Designing a nanobody against phosphoribosyl-dephospho-CoA transferase

This site on phosphoribosyl-dephospho-CoA transferase from Oxalobacteraceae mixes acidic, basic and hydrophobic side chains across helices, strands and loops. A binder has to cover oily surface without stranding polar groups away from water. All structures, and all verdicts on whether a mutation helps, harms or preserves binding, come from computation rather than measurement.

Target sequence: MSSVERHALVWLNDAGWSAAIAAARPEHQAALGQWQREDWPAVARRLDADAAPDEVCLGLPLPPDAHGTKVRIALRACATHIARTSDAIELKSALPAAGAWREHLATLCDEAPGLRVFGSLAMQALTGLRYVSPASDIDVLFRPASSQQLSEVVTRLVRNVEHLPLDGEIVFPGGAAVSWKEWRIATTHPAKVMVKELRTVRLADAASLLATLEEQ

Starting nanobody: QVQLQESGGGLVQTGGSLRLSCKASGRTFDLLNSAWSRQAPGKQREFVASIFWDGSITYYSGSVKGRFTVSRDNAKETVYLQMNDLKPEDSAVYYCAASESGLGRRSVDRASYWGRGTQVTVSS

Backbone model:
């Protein structure tokens, strides 16, 4: 189960929801009940330091309340409590939920196939609840197969920041994730980038990450 | 505005199969998530299955999982429900629904567009 990547979607079975609700603070139990009734997924996050070997760590982001407050409920699940998993949804899958962004996002999906999405837009697409606000980002996720493909996608993202509040991560083989904005800067100036992994956050040279794409 | 029309209902014996269709007309259907729900006489409407506009995610109620399959053909602007191993408790009016948002078990009630329904009757 330690192979569940950050941002993956994780559906719990009924035993998993019962355990999550039993462990939850009282103020969160109604929301967990709603997620169970709807069969909505939780989102995989970095493992807690004390997570058991067969546990995955999950976040359940609630939609912003009337005051704009965002709550993310922390959960854990063992393998027997998981019904299914998937990668983050494709960016195109979220188009119906994109509101004013739809036209520009559809063009981006055509120009840069393979983009996925997490965060507010993804949750809005998955649940139909209102997550997206004027301050929201579009958190894209991209897993390059080659350094050329990575360069092409970053170029598309840069061209679209005038029309879309793009953010998000490039995920290298092995699960090393780097902000695409930080990646762009690091490739023009020799610098280390912050790498997020399932268990750790570390600094790495951009060249070492590129080498993982060259191994193919 | 989108209009939805279900077809393919009828009378079938226990253990049989039916395939329901939901044909959309109007604005572009290929950007709408779709769902099936059903209602038996005297009972509340219940969720059956749903599918994202691009087919990427499907949901099934526990009572139909493994027996029913939801699918879609965007070129034909049609959503399908293949129903196998039918049981008398599957007898109901089946409704097609569509929305720009996700359609889960309870959130199907918030769907923007609804068909008029098609009757499925499963005899013992």
């Amino acid at each position: 189960m330690s192979s569940v990547e950050r941002h993956a979607l994780v559906w719990l079975n009924d035993a998993g929801w019962s355990a999550a609700i039993a462990a939850a603070r009282p103020e969160h139990q109604a929301a967990l009940g709603q997620w169970q009734r709807e069969d909505w997924p939780a989102v995989a996050r970095r493992l807690d330091a004390d997570a058991a070997p067969d546990e995955v760590c999950l976040g359940l982001p609630l939609p912003p309340d009337a005051h704009g407050t965002k709550v993310r409920i922390a959960l854990r699940a063992c393998a027997t409590h998981i019904a299914r998993t998937s990668d983050a949804i494709e960016l195109k899958s979220a188009l119906p939920a994109a509101g004013a962004w739809r036209e520009h996002l559809a063009t981006l999906c055509d120009e840069a196939p393979g983009l996925r999405v997490f965060g507010s837009l993804a949750m809005q697409a998955l649940t139909g609840l209102r997550y997206v606000s004027p301050a929201s980002d579009i958190d894209v996720l991209f897993r390059p197969a080659s350094s050329q493909q990575l360069s092409e996608v970053v170029t598309r993202l840069v061209r679209n920041v005038e029309h879309l509040p793009l953010d998000g991560e490039i995920v290298f083989p092995g699960g090393a994730a780097v902000s695409w904005k930080e990646w762009r800067i690091a490739t023009t100036h020799p610098a280390k980038v912050m790498v997020k992994e399932l268990r750790t956050v570390r600094l790495a040279d951009a060249a070492s990450l590129l080498a993982t794409l060259e191994e193919q | 505005q989108v209009q939805l029309q279900e077809s393919g209902g009828g009378l079938v014996q226990t253990g049989g199969s039916l395939r329901l269709s939901c044909k959309a007309s109007g604005r572009t259907f290929d950007l709408l998530n779709s769902a099936w729900s059903r209602q038996a006489p005297g009972k509340q409407r219940e969720f059956v299955a749903s599918i994202f506009w691009d087919g990427s995610i499907t949901y099934y109620s526990g009572s139909v999982k493994g027996r029913f399959t939801v699918s879609r053909d965007n070129a034909k602007e049609t959503v399908y429900l293949q129903m196998n191993d039918l049981k008398p408790e599957d007898s109901a009016v089946y409704y097609c629904a569509a929305s720009e948002s996700g359609l889960g078990r309870r959130s199907v009630d918030r769907a923007s567009y609804w068909g008029r329904g098609t009757q499925v009757t499963v005899s013992s």

Numbering runs sequentially along each chain, with no antibody scheme. Each step mutates the binder and is compared with the best design so far, initially the starting nanobody.

Problem 1. The binder's S56, in CDR2, hydrogen-bonds to the target's S93. Describe the change in predicted affinity resulting from S56R.

Solution. Predicted affinity falls sharply, and the mutation is dropped. No reliable binding pose emerges. A long, charged arginine probably cannot replace the small hydroxyl's close contact.

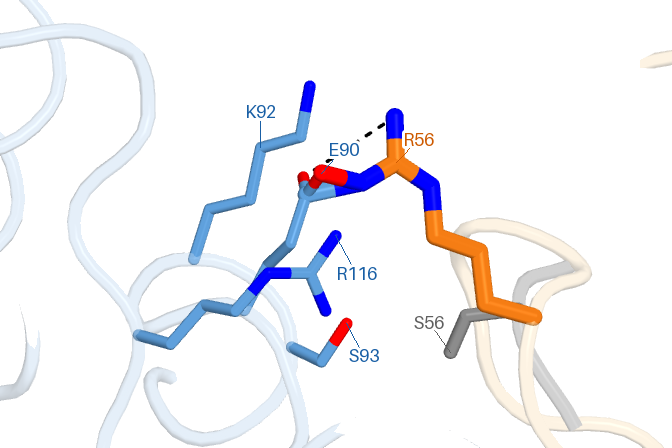
S56R near the target's E90, K92 and S93, with the old side chain gray, the new one orange and target residues blue. The close-ups each come from a single predicted structure, whose polar contacts are dashed; the text goes by what most predictions agree on, which may be fewer bonds.

Problem 2. The binder's Y59, in CDR2, rests against the target's D39. In your opinion, does Y59D push predicted affinity up or down?

Solution. Down, by a long way, so tyrosine stays. The model cannot place this variant with confidence. Losing the ring and putting a negative charge beside the target's D39 are both plausible causes.

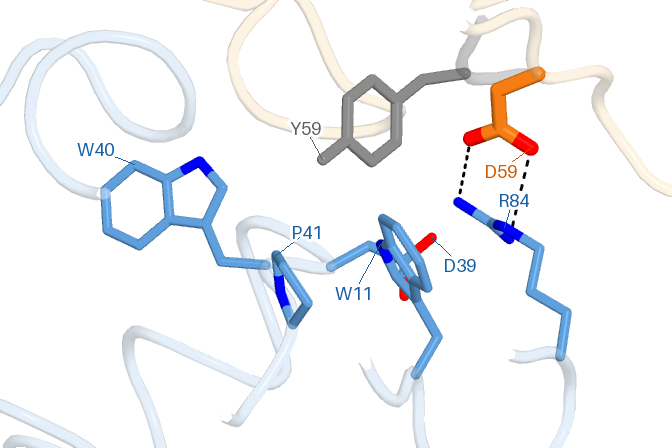
Y59D near the target's D39, W40 and R84.

Problem 3. Y59W puts a larger ring in place of that same tyrosine beside the target's D39. Is this variant expected to bind worse?

Solution. Yes, worse, and it is discarded. Tryptophan keeps the contact with D39 and adds a hydrogen bond to its backbone, so the contacts do not explain the loss. The double ring may be an awkward fit.

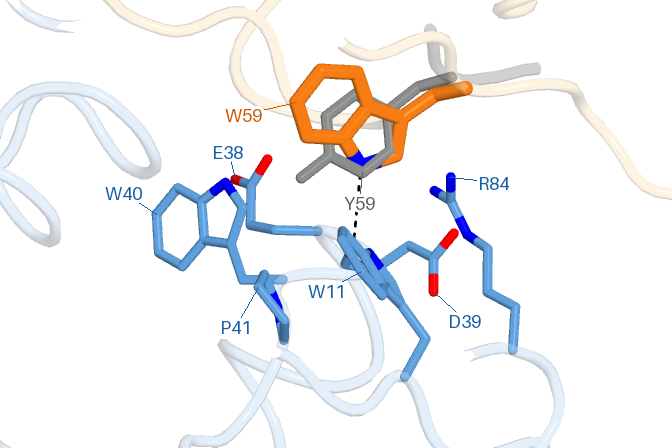
Y59W near the target's E38, D39 and W40.

Problem 4. The binder's R110, in CDR3, only grazes the target's T127. What is your best estimate: does R110S strengthen, weaken or preserve binding?

Solution. Preserves it, by this estimate, and the mutation is not adopted. Serine makes no lasting target contact, and the pose shifts. The binder's I57 gains the target's I89 and L126, and its Y59 gains W40, while its R106 and S107 lose hydrogen bonds to E38. These changes may offset one another.

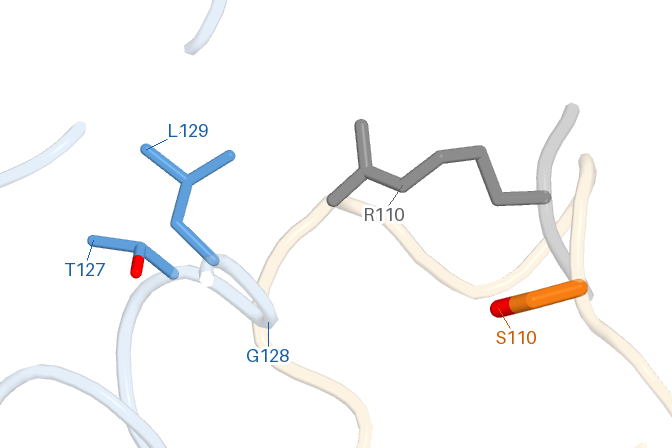
R110S near the target's T127, G128 and L129.

Problem 5. The binder's S107, in CDR3, hydrogen-bonds to the target's E38 through both backbone and side chain. Does S107N sacrifice predicted binding strength?

Solution. No, predicted strength improves, and S107N enters the best design so far. Asparagine itself has no stable target contact, but the binder's L31 now meets the target's L95, and its I57 meets I89 and L126. The benefit seems indirect, perhaps through better seating of hydrophobic surfaces.

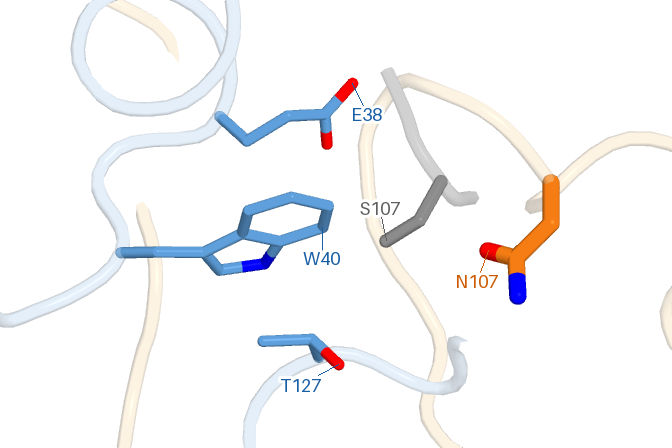
S107N near the target's E38, W40 and T127.

Problem 6. The binder's Y59 now lies against the target's D39 and W40 and hydrogen-bonds to the backbone of L126. Describe the change in predicted affinity resulting from Y59F.

Solution. Predicted affinity rises, and Y59F is carried forward with S107N. Phenylalanine gives up the hydrogen bond but presses against D39, W40 and L126. The binder's F52 also gains contact with the target's I89, and its W53 with S93. This spot appears to suit a single nonpolar ring, and the hydroxyl may not have repaid the cost of leaving water.

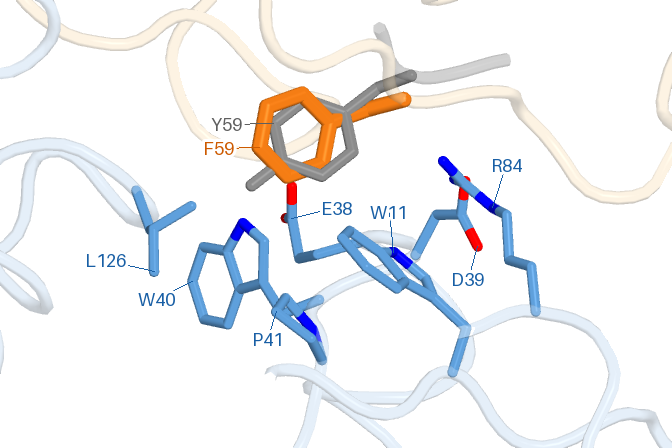
Y59F near the target's D39, W40 and L126.

Problem 7. The binder's N33, in CDR1, makes only glancing contact with the target's P96. Would you say N33I pushes predicted affinity up or down?

Solution. Down steeply, so it is rejected. No trustworthy pose is found. So light a contact cannot explain the loss; asparagine may help shape the binder's own loops in a way isoleucine cannot.

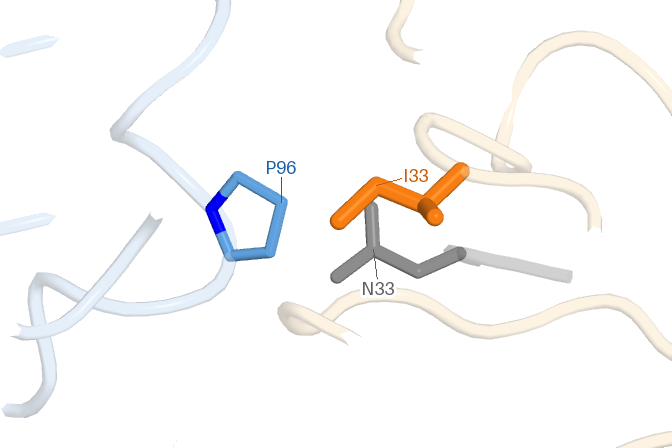
N33I near the target's P96.

Problem 8. The binder's F52, in CDR2, nestles among the target's I89, S93, A125 and L126. Is the F52K variant predicted to bind worse?

Solution. Yes, far worse, and phenylalanine stays. The variant finds no convincing pose. Lysine removes a broad ring and brings charge to a mostly nonpolar patch, and both probably hurt.

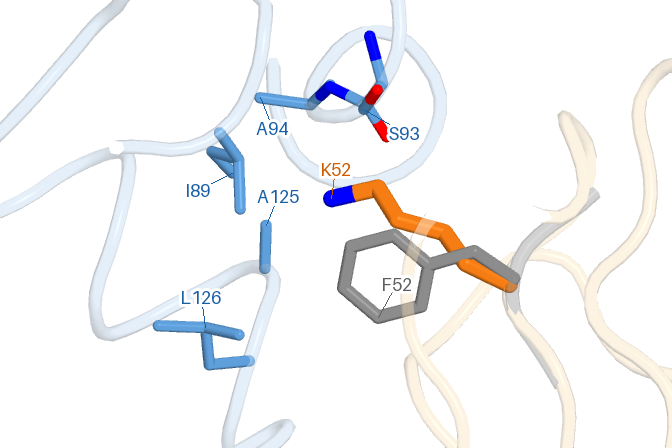
F52K, laid onto the earlier design's pose, near the target's I89, S93, A125 and L126.

Problem 9. N33S puts a smaller polar residue where the binder's asparagine skims the target's P96. By your estimate, does it strengthen, weaken or preserve binding?

Solution. Weakens it greatly, by this estimate, so it is not kept. Serine has no steady hold on the target. The binder's L31 loses the target's L95 and P96, and its W53 loses a hydrogen bond to the K92 backbone. With both isoleucine and serine faring badly, asparagine likely holds its neighbours in position.

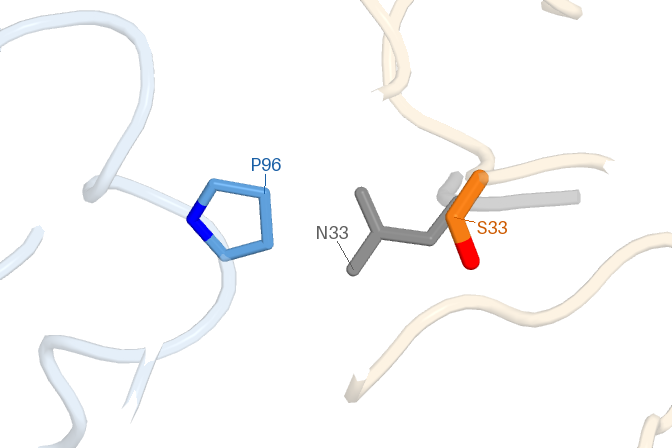
N33S near the target's P96.

Problem 10. The binder's E100, in CDR3, forms a salt bridge with the target's R102. Does E100L sacrifice predicted binding strength?

Solution. No, predicted strength is about the same, and the best design so far stands. Leucine only brushes the target's P96 and R102, and the binder's F52 loses contact with I89. The salt bridge seems to add little, perhaps because water competes for both charges.

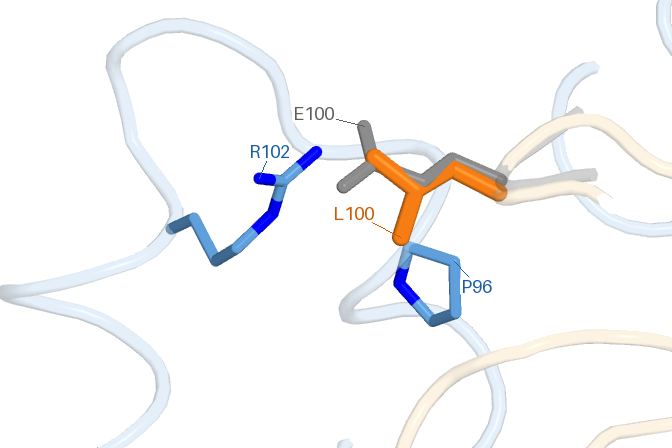
E100L near the target's P96 and R102.

Problem 11. The binder's D54, in CDR2, sits against the target's S93 and hydrogen-bonds to it. Describe the change in predicted affinity resulting from D54W.

Solution. Predicted affinity falls heavily, so aspartate stays. Tryptophan touches the target's K92 and S93, but the hydrogen bonds to S93 from the binder's positions 53, 54 and 56 disappear, along with W53's packing there. The bulky ring probably disrupts a closely fitted polar network.

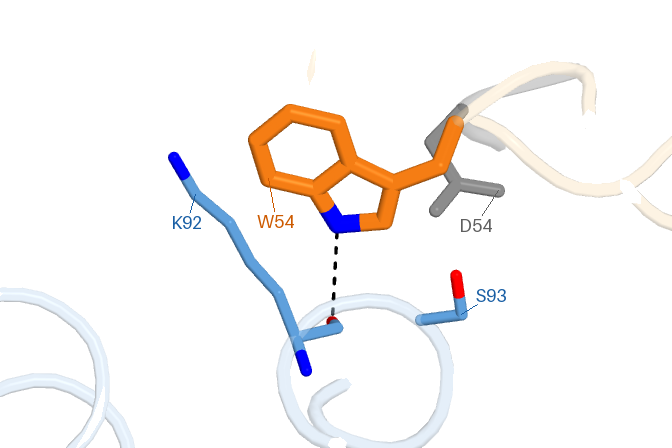
D54W near the target's K92 and S93.

Problem 12. The binder's R105, in CDR3, lies against the target's like-charged R37, and its backbone hydrogen-bonds to E38. In your view, does R105T push predicted affinity up or down?

Solution. Neither direction, it seems, and arginine is retained. Threonine keeps the backbone bond to E38 and no longer touches R37. Relief from repulsion may balance the lost packing.

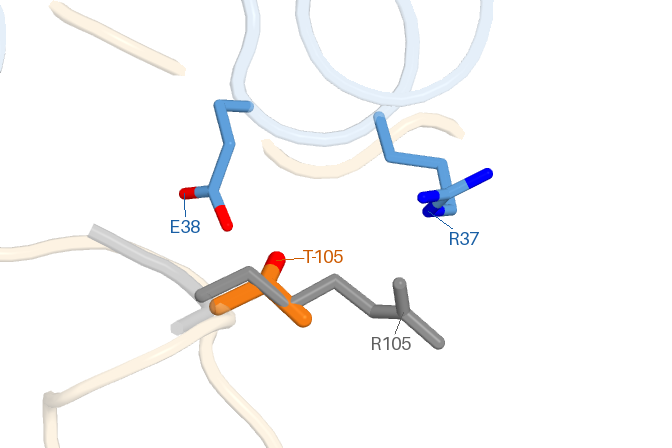
R105T near the target's R37 and E38.

Problem 13. The binder's G102, in CDR3, lightly touches the target's A125 and G128. Is the G102A variant expected to bind worse?

Solution. No, better, and G102A joins S107N and Y59F in the best design so far. Alanine settles against the target's T127. Its methyl group probably fills a small gap and may also steady the loop.

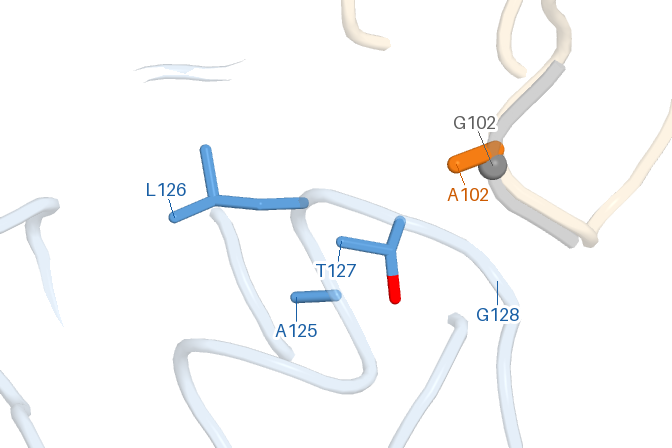
G102A near the target's A125, T127 and G128.

Problem 14. The binder's R105 still contacts the target's R37 and makes its backbone bond to E38. What is your best estimate: does R105G strengthen, weaken or preserve binding?

Solution. Weakens, by this estimate, and the mutation is dropped. The backbone bond survives, but the binder's neighbouring R106 loses contact with the target's W40 and its hydrogen bonds to the T127 and G128 backbone. Since threonine is tolerated here, glycine's flexibility is a likelier cause than the missing charge.

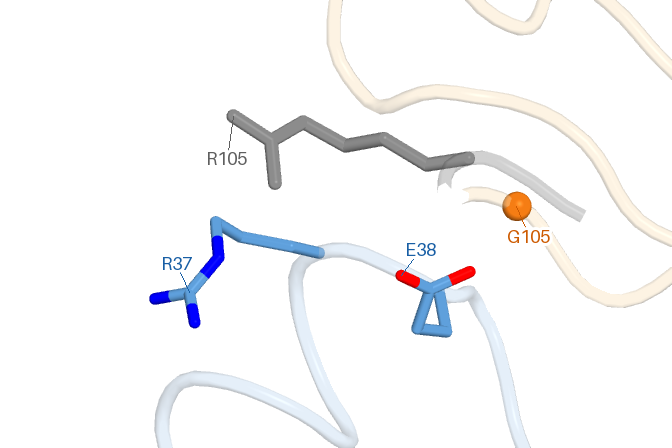
R105G near the target's R37 and E38.

Problem 15. The binder's W53, in CDR2, covers the target's K92, S93 and P96 and hydrogen-bonds to the backbone of K92 and S93. Does W53Y sacrifice predicted binding strength?

Solution. Yes, much of the predicted strength is lost, so tryptophan stays. Tyrosine still bonds to K92 and touches S93 and P96, but loses the S93 hydrogen bond and the packing against K92. The binder's L31 also leaves the target's L95 and P96, and its F52 leaves I89. The larger ring seems to seat this whole region.

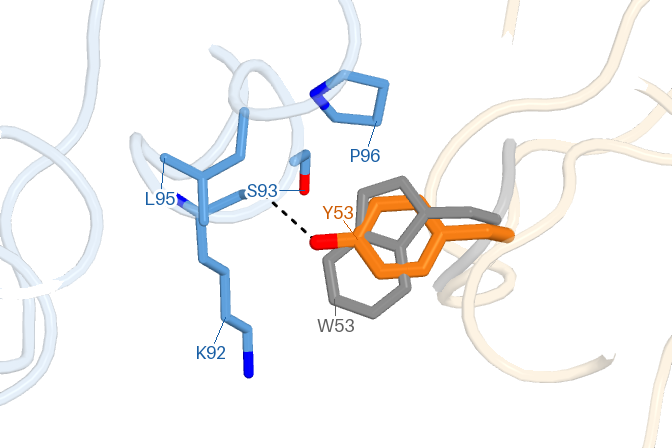
W53Y near the target's K92, S93 and P96.

Problem 16. The binder's F52 remains among the target's I89, S93, A125 and L126. Describe the change in predicted affinity resulting from F52S.

Solution. Predicted affinity plunges, and the variant is discarded. Its placement on the target is uncertain. Uncharged serine fares badly just as lysine does, suggesting that the patch needs hydrophobic bulk.

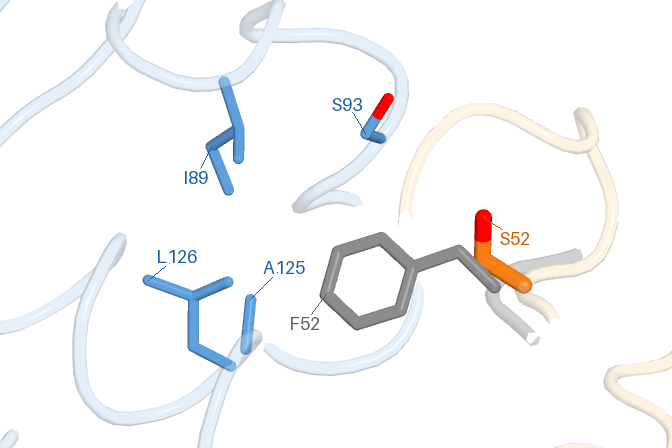
F52S near the target's I89, S93, A125 and L126.

Problem 17. The binder's L31, in CDR1, leans on the target's L95 and P96. Do you think L31Y pushes predicted affinity up or down?

Solution. Neither direction, it seems, so leucine is kept. Tyrosine touches the same residues. This surface apparently accepts either an aliphatic or an aromatic partner.

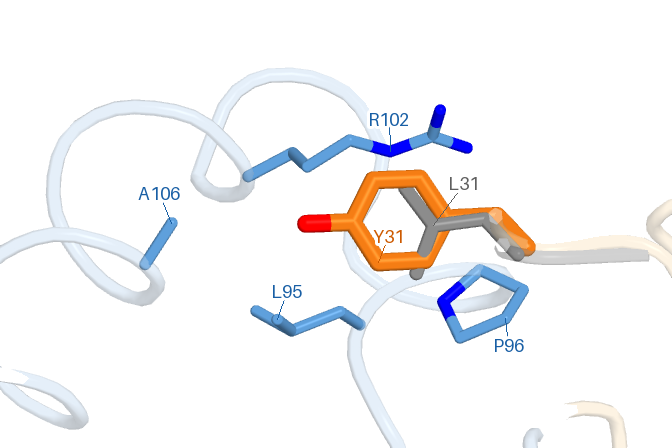
L31Y near the target's L95, P96 and R102.

Problem 18. The binder's F59 rests against the target's D39, W40 and L126. Is the F59V variant predicted to bind worse?

Solution. Yes, worse, and phenylalanine stays. Valine only skims the target's E38 and D39. The binder's F52 loses I89 and S93, and its Y60 loses a backbone hydrogen bond to D39. Valine is nonpolar but probably too short to fill the space.

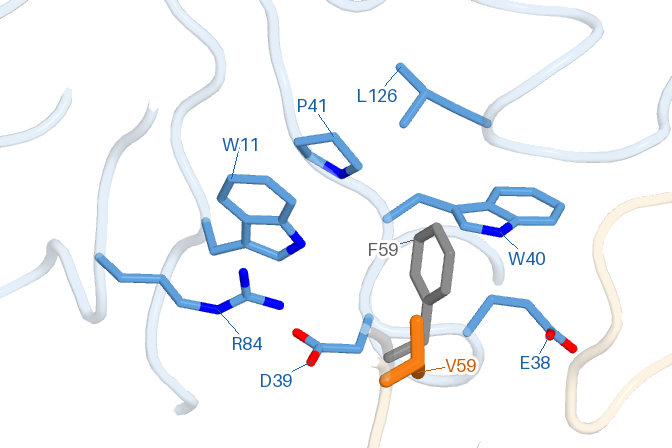
F59V near the target's E38, D39, W40 and L126.

The best design overall carries Y59F, G102A and S107N. Its predicted binding is far better than the starting nanobody's, and its interface is modelled with confidence.

Final nanobody: QVQLQESGGGLVQTGGSLRLSCKASGRTFDLLNSAWSRQAPGKQREFVASIFWDGSITFYSGSVKGRFTVSRDNAKETVYLQMNDLKPEDSAVYYCAASESALGRRNVDRASYWGRGTQVTVSS

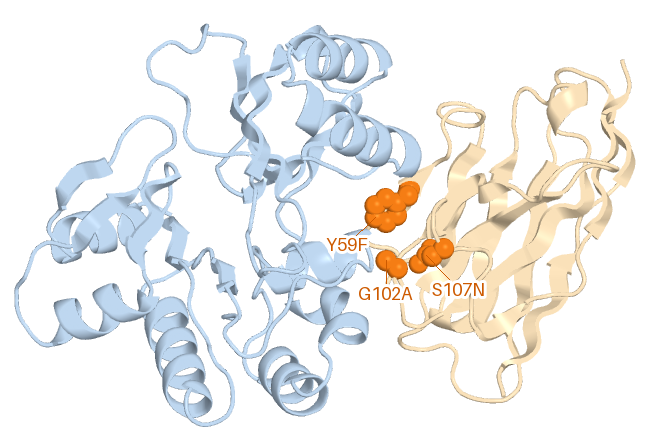
The final complex, with the target pale blue, the binder pale orange and the side chains changed by Y59F, G102A and S107N as orange spheres.

The predictions favor an interface carried mainly by the binder's CDR2. They favor phenylalanine at 52 against the target's I89, A125 and L126, tryptophan at 53 across K92, S93 and P96, and compact hydrogen-bonding residues at 54 and 56 facing S93. At binder position 59, beside the target's W40 and L126, phenylalanine does best, ahead of tyrosine, tryptophan, valine and aspartate.

Elsewhere in the binder, they favor alanine at 102 against the target's T127, and asparagine at 33 and 107, apparently for indirect effects. The binder's I57 and R106 also make broad contact, though neither is mutated here. Positions 31, 100, 105 and 110 each tolerate a substitution without a predicted gain.

The predictions argue against polar or charged replacements for the binder's F52, a smaller ring at 53, bulk at 54 or 56, replacing N33, and glycine at 105. Overall, they favor well-fitted rings and an intact polar network around the target's S93 over extra hydrogen bonds for their own sake.